# A minibinder against the helices and strand of a DUF2934 protein

An arginine at one edge of the site reached out to a loop of the starting binder, holding its backbone and pairing with an aspartate. Beside it lay a largely nonpolar helical surface and a short strand. The target was a DUF2934 domain-containing protein from Rhodospirillales, and the binder was a 74-residue minibinder.

Target sequence: MASLNSERLTLAETGALALDEAARELDKASDTASFLKALERNQRVWRTLAHIAMSRAWQFPNERQVAYALSTDSQGAKGSDDRINTLIDINREVSDLLAHGDDIARIRERAYAIWENRGQPQGQDLEHWLLAEMELSSG

Starting design: LSRRRSLEERVRSAFIEAVLQLAVLMPEGDDDIEFSAEDLERIARFAEENDDEDALVAYALRIALAEVERRRAQ

Co-folded model of the target and the binder:
């Protein structure tokens, strides 16, 4: 209650929070019912954000990200932990992009450099982990 | 003693979803949305009395729409 007192968020920050919450629900789901509910909720978030990005001419989420997320429904995700882990990573990546709008290009450039410097680990495009390492400035 | 997700968590989640739905309904609207403490307390009281998450989001959306209308009248 007090933490929401005079709550002011940009629309992009709100979208970032929605993506993070949906990723967290997917990550913590421990049974089929909770997993399907989390997946359905994530689908709703992505559909909503795709509409907003189009109407407001946002750079993110882009068409590739939207297509991946929306194709990862209950049938598309069946039997594939790799698809779900990738979906969670994409949620977190786009969340960071929305939250850090003015610095997006710098963050992506640095994350790419770190990823390449580490030998291009599998399943870690411009991973959320790489962006988190940049933010933590582990100097 | 609360046996549910925290009230704060439920209110925040409903607020987030309501803001996103509002943006779909009003594509030319403001990018910044501010809820007064009074409005957030209304949402919290509704959440205390209702477990239906969809109803909570709908209630939050009604409050958001009223706020937008109030701003446009200024």

All structures and binding outcomes here were estimated by computation, and none was measured. Substitutions always refer to the binder, and each step was made on and compared with the working design, the best one up to that point.

## The first helix and the loop after it

Step 1 introduced V11I/V24T/G29E/E41F, and predicted binding was weaker. In the first helix, T24 still lay against target H51 and I52, but brought a hydroxyl where valine had a methyl. Loop position 29 lost its backbone hydrogen bond to target R56, and binder I33 lost its backbone bond to target L9. Positions 11 and 41 made no lasting contact. No single substitution could be blamed, and the starting design stayed in place.

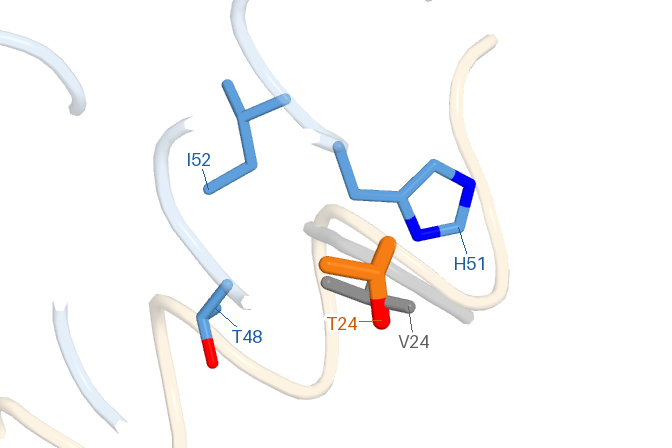
V24T beside target T48, H51 and I52, with the old side chain gray, the new one orange and target residues blue. Here and below, any dashes link polar atoms that lie close in one sampled model; the description keeps to bonds found in a majority of the models.

Step 2, L7V, left the ranking about the same and was not kept. Neither side chain engaged the target from this early part of the first helix, which probably explained the indifference.

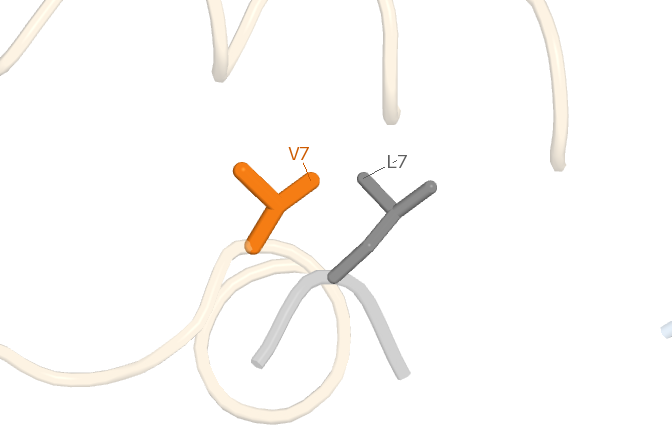
L7V, with no target residue near enough to be drawn.

Step 3 combined I16E/E17R/G29P/E34Y and was predicted to bind far worse. The variant could not be placed reliably, leaving only the old contacts as clues. Binder I16 had rested on target T14, L17 and A18, while binder E17 and E34 had formed salt bridges with target R44 and R8. Burying a carboxylate, facing one arginine with another, or stiffening the loop with proline could each have contributed.

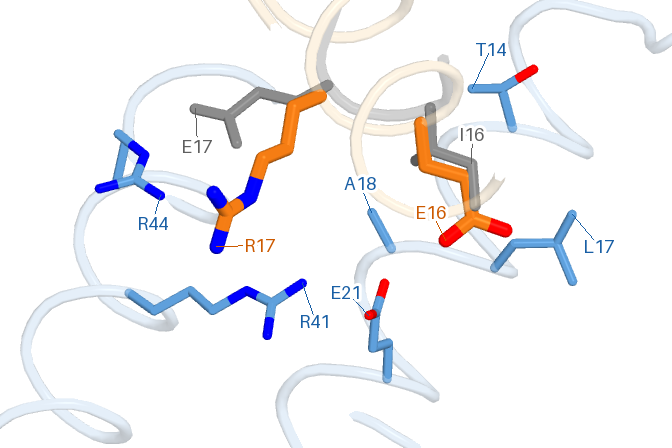
I16E and E17R overlaid on the earlier pose, near target T14, L17, A18 and R44.

In step 4, L20H alone made predicted affinity much lower, and no dependable complex emerged. The leucine had sat mid-interface against target T14 and I52. A flat, polar imidazole was presumably a poor fit for a space suited to an aliphatic side chain.

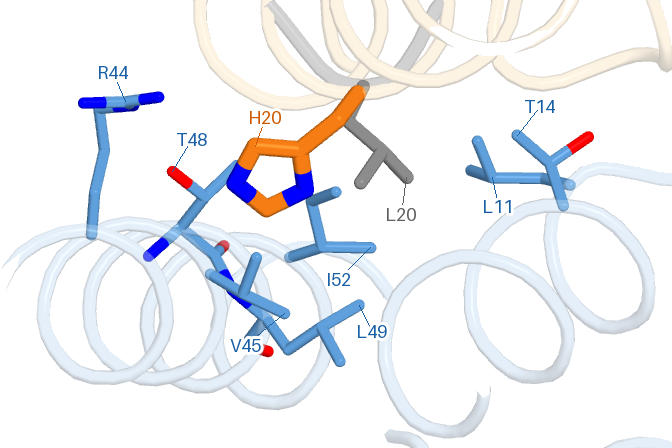
L20H overlaid on the earlier pose, among target T14, T48, L49 and I52.

Step 5, D30W/D31S/E34N/E41F, ranked lower. Binder D31 had joined target L11 through the backbone and target R56 through a salt bridge, and serine did neither. Binder N34 gave up the salt bridge to target R8. The binder shifted, with W30 meeting target T10 and L11, F41 meeting target W129, and D54 pairing with target R44. These gains apparently did not repay the losses, which included backbone bonds from binder M26 and G29 to target R56.

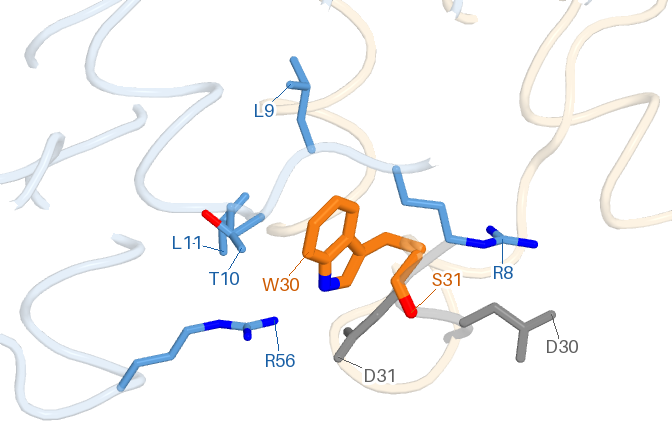
D31S and D30W near target R8, T10, L11 and R56, with the old binder overlaid on the new pose.

With A44V in step 6, predicted binding was essentially unchanged. The valine, in the second helix, reached target M1, whereas alanine had no steady partner. Binder Q21 gained a hydrogen bond to target T48, and binder I33 lost its bond to target L9. The substitution was not carried forward.

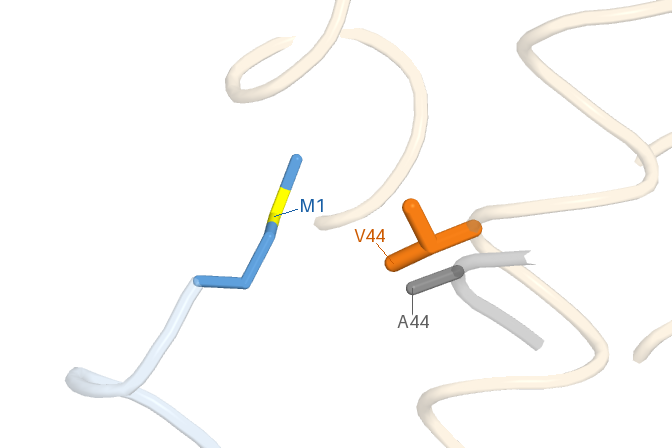
A44V beside target M1.

## The helix face against target L11, T14 and I52

Step 7 made E17D/A23W/P27Q/D31M, which the calculation strongly disfavored. No trustworthy binding geometry was found. Binder A23 had nestled against target L11 and I52, where tryptophan would need much more room. The variant also shortened the acid facing target R44 and removed the one facing target R56, so several causes were plausible.

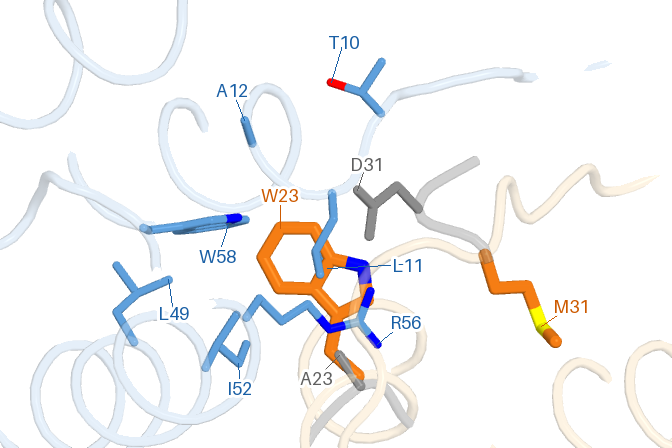
A23W and D31M overlaid on the earlier pose, near target L11, I52 and R56.

Step 8, A23Y, ranked far lower, again without a reliable placement. This time position 23 was isolated. Its methyl group probably occupied a tight gap by target L11 and I52, where an aromatic ring would keep the helix from seating.

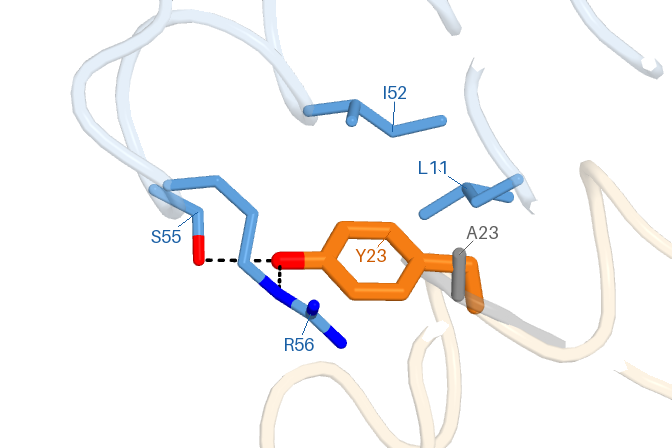
A23Y with target L11, I52, S55 and R56.

For E9H/E17D/L20Y/G29E in step 9, predicted binding was much weaker, and the modelled complex was too uncertain to read. Replacing the leucine against target T14 and I52 with a polar ring echoed step 4 and made L20Y a reasonable suspect. However, binder positions 17 and 29, the partners of target R44 and R56, had changed too.

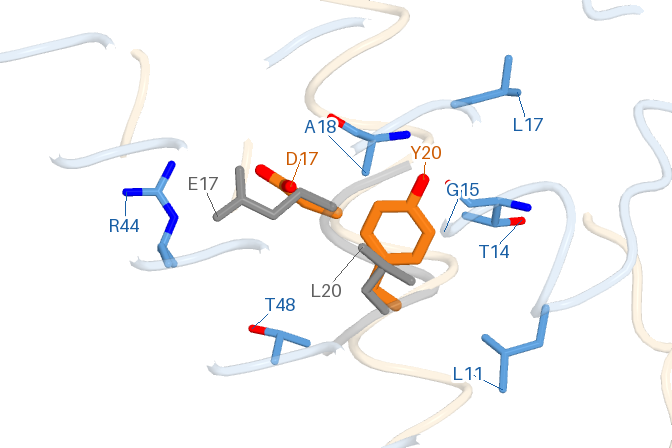
L20Y and E17D overlaid on the earlier pose, near target T14, G15, R44 and T48.

Step 10 brought F15V/V19G/A23Q/E34D, and predicted affinity was far lower, with no credible binding mode. The original residues had touched target E7, T14, the L11 and I52 pair, and R8, respectively. Glutamine may have crowded position 23, and glycine tends to destabilize a helix, but the effects could not be separated.

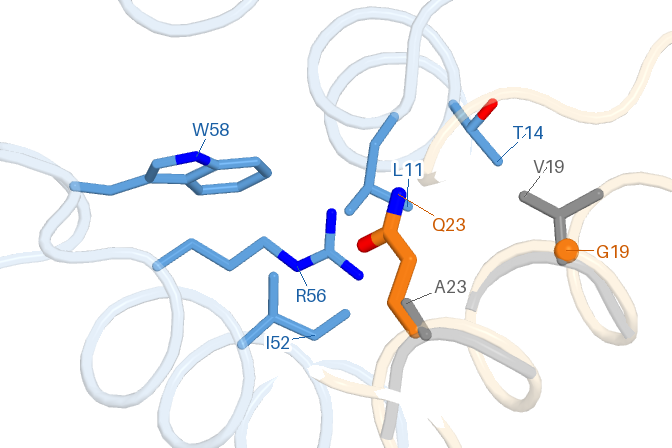
A23Q and V19G overlaid on the earlier pose, near target L11, T14 and I52.

## The target strand and its neighbors

Step 11, E9L/F15M/M26R/G29E, ranked about level with the working design and was not adopted. Position 15 traded target E7 for target L4, and position 9 still had no steady partner. Positions 26 and 29 let go of target R56, and binder D31 and I33 lost their backbone bonds to target L11 and L9. Binder D54 gained a salt bridge to target R44. Either the lost bonds mattered little or other changes offset them.

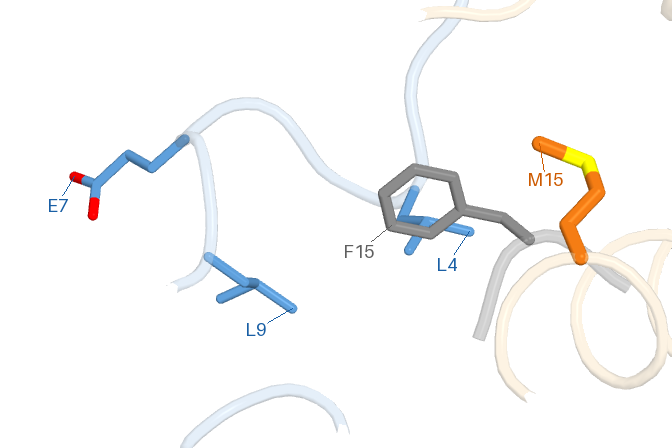
F15M with target L4, E7 and L9.

In step 12, V19A made little difference to predicted affinity, and valine stayed. Alanine only grazed target L11 and T14, where valine had rested firmly on the threonine, and binder E17 picked up a salt bridge to target R41. Position 19 thus appeared to tolerate a smaller side chain.

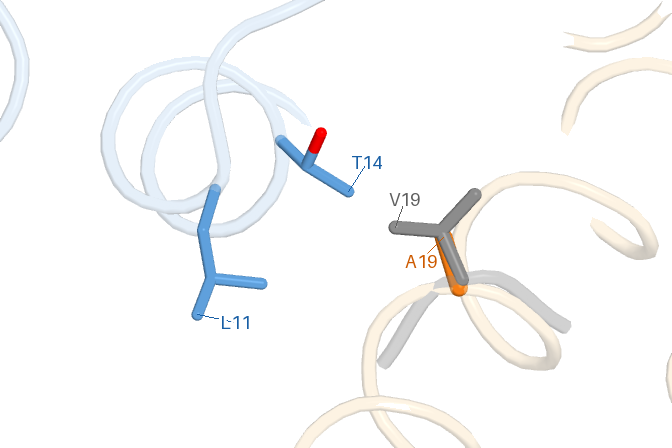
V19A beside target L11 and T14.

The calculation neither favored nor disfavored D32F in step 13. On the binder's strand, aspartate had only brushed target L9 and T10, whereas phenylalanine lay along target R8. Binder D30 also gained a backbone bond to target R56. The added contacts brought no clear benefit, and the substitution was dropped.

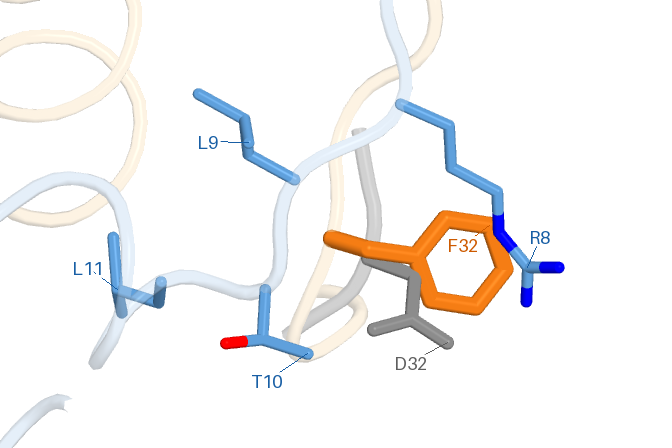
D32F with target R8, L9, T10 and L11.

Step 14, E17P/V19K/V24F/E34Y, was predicted to bind worse. Proline removed the salt bridge to target R44 and, lacking an amide hydrogen, may have strained the helix. Binder F24 kept target H51 but lost I52. Binder K19 bonded to the backbone of target L9, and Y34 replaced the salt bridge to target R8 with a hydrogen bond and packing. Binder S13, G29 and D31 each lost hydrogen bonding, suggesting a disturbance spread along the interface.

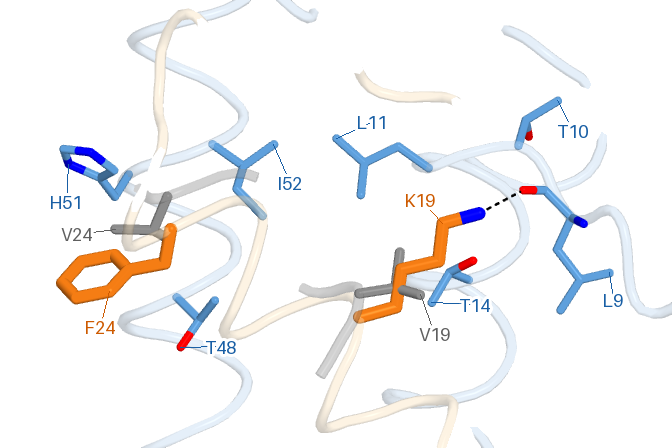
V19K and V24F near target L9, T14, H51 and I52.

After R12K/F15L/A23F/D31W in step 15, predicted binding was far weaker, and the binder's position could not be established. The old side chains at 12 and 15 had contacted target L4 and E7, and D31 had paired with target R56. A ring at position 23 recalled step 8, though the other substitutions may have added to the damage.

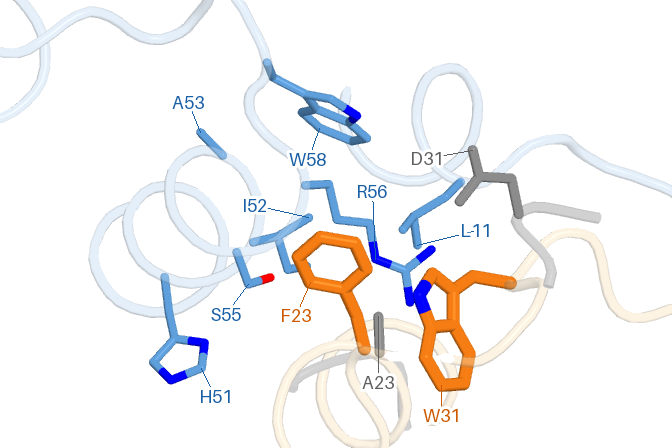
A23F and D31W overlaid on the earlier pose, near target L11, I52 and R56.

## Along the target helix from R41 to R56

Step 16 made the single substitution E17W, and predicted binding was stronger. The salt bridge to target R44 gave way to an indole lying against that arginine and target V45. An arginine offers a hydrocarbon stem and a flat face as well as a charge, and covering this surface may have been worth more than an exposed ion pair. This variant became the working design.

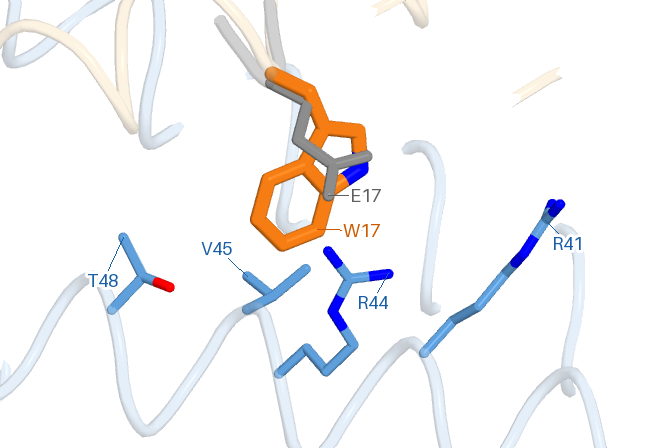
E17W with target R41, R44, V45 and T48.

Step 17 added A23V to that design, and it ranked far lower, with no dependable arrangement of the two chains. Valine kept the position nonpolar, so polarity could not explain the result. The gap at target L11 and I52 seemed too tight even for a modest enlargement, and valine's lower helix propensity may have contributed.

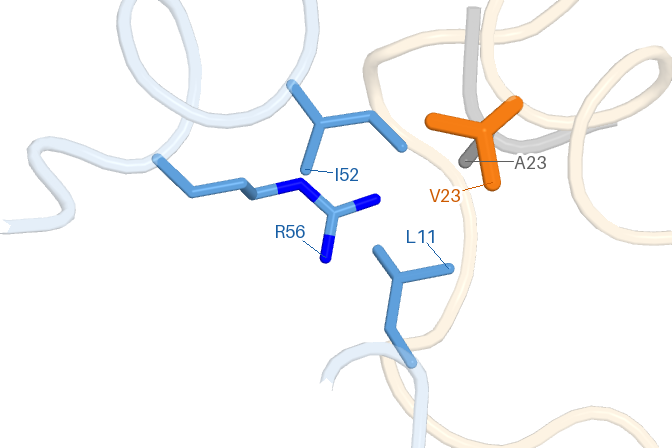
A23V beside target L11, I52 and R56.

Step 18, W17L/Q21E/G29M/D32E, was favored by the calculation and became the working design. Binder L17 maintained the packing against target R44, and binder E21 formed a salt bridge with that arginine, which glutamine had scarcely reached. Binder M29 kept the backbone bond to target R56, while E32 lay against target R8 without the salt bridge that D32 had made in the preceding working design.

Elsewhere, binder L20 extended its contacts to target G15 and L49, and binder M26 lost its bond to target R56. Target R41 gained a hydrogen bond from binder S13 and no longer had the like charge of binder R5 nearby. Giving target R44 both a nonpolar neighbor and an acid was a plausible source of the gain, but no substitution was tested separately.

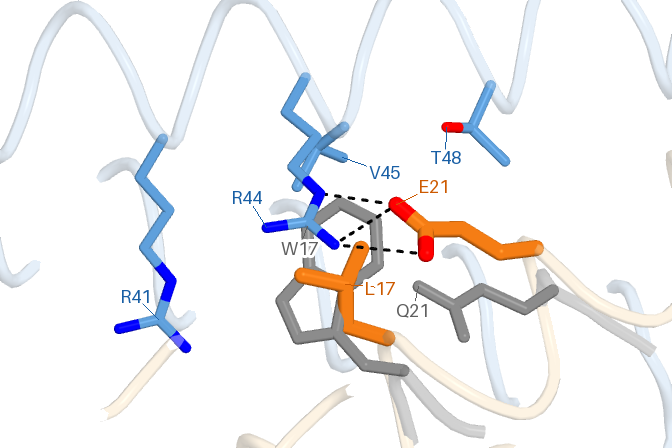
W17L and Q21E with target R41, R44, V45 and T48.

In step 19, A23D gave much lower predicted affinity and was discarded. The aspartate still touched target L11 and I52 and even formed a salt bridge with target R56. However, binder V24 came away from target T48 and I52, and binder F35 lost its backbone bond to target E7. Extra bulk at position 23 again seemed to unseat the helix, here with the likely added cost of a charge against nonpolar side chains.

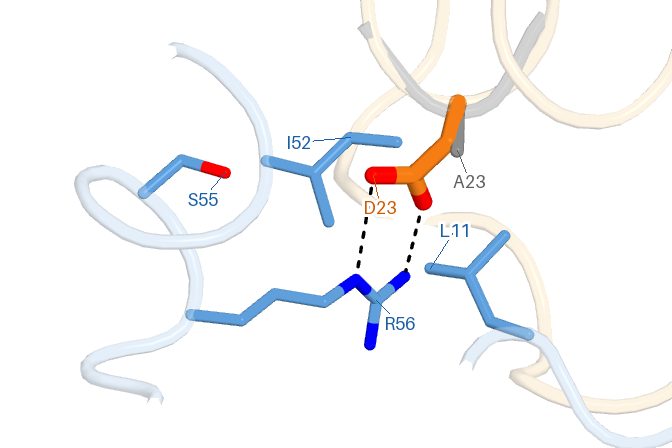
A23D with target L11, I52, S55 and R56.

## The interface as a whole

The best design came from step 18. It differed from the start by E17L/Q21E/G29M/D32E and was predicted to bind far better.

Final design: LSRRRSLEERVRSAFILAVLELAVLMPEMDDEIEFSAEDLERIARFAEENDDEDALVAYALRIALAEVERRRAQ

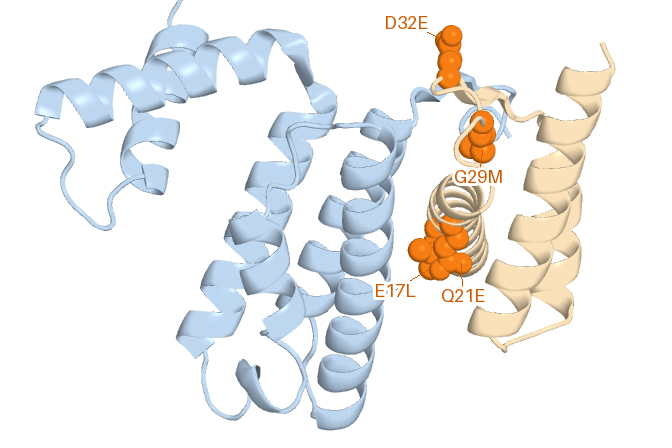
The whole final complex, with the target pale blue, the binder pale orange and side chains that differ from the start as orange spheres.

The predictions favored a binder helix with a closely fitted nonpolar face. Binder I16 covered target T14, L17 and A18, binder L20 sat among target T14, G15, L49 and I52, and binder V24 met target T48, H51 and I52. The clearest preferences were leucine at position 20 and alanine at position 23, against target L11 and I52. Near target R44, the calculation favored a nonpolar residue at binder position 17, accompanied in the best design by acids at 21 and 54.

Around this core, the favored design kept binder S13 hydrogen-bonded to target E21 and R41. Binder D31 and E34 paired with target R56 and R8, and the backbones of binder D31, I33 and F35 ran along target L11, L9 and E7. These polar contacts were never tested in isolation, and some backbone bonds were lost without a net penalty.

The predictions argued most firmly against anything larger than alanine at position 23 and against polar rings at position 20. A charge at 16, proline or glycine within the first helix, and removal of the acids at 31 and 34 were disfavored too, though tested only in combinations. The single substitutions at 7, 19, 32 and 44 made little difference to predicted binding, even when they added a contact.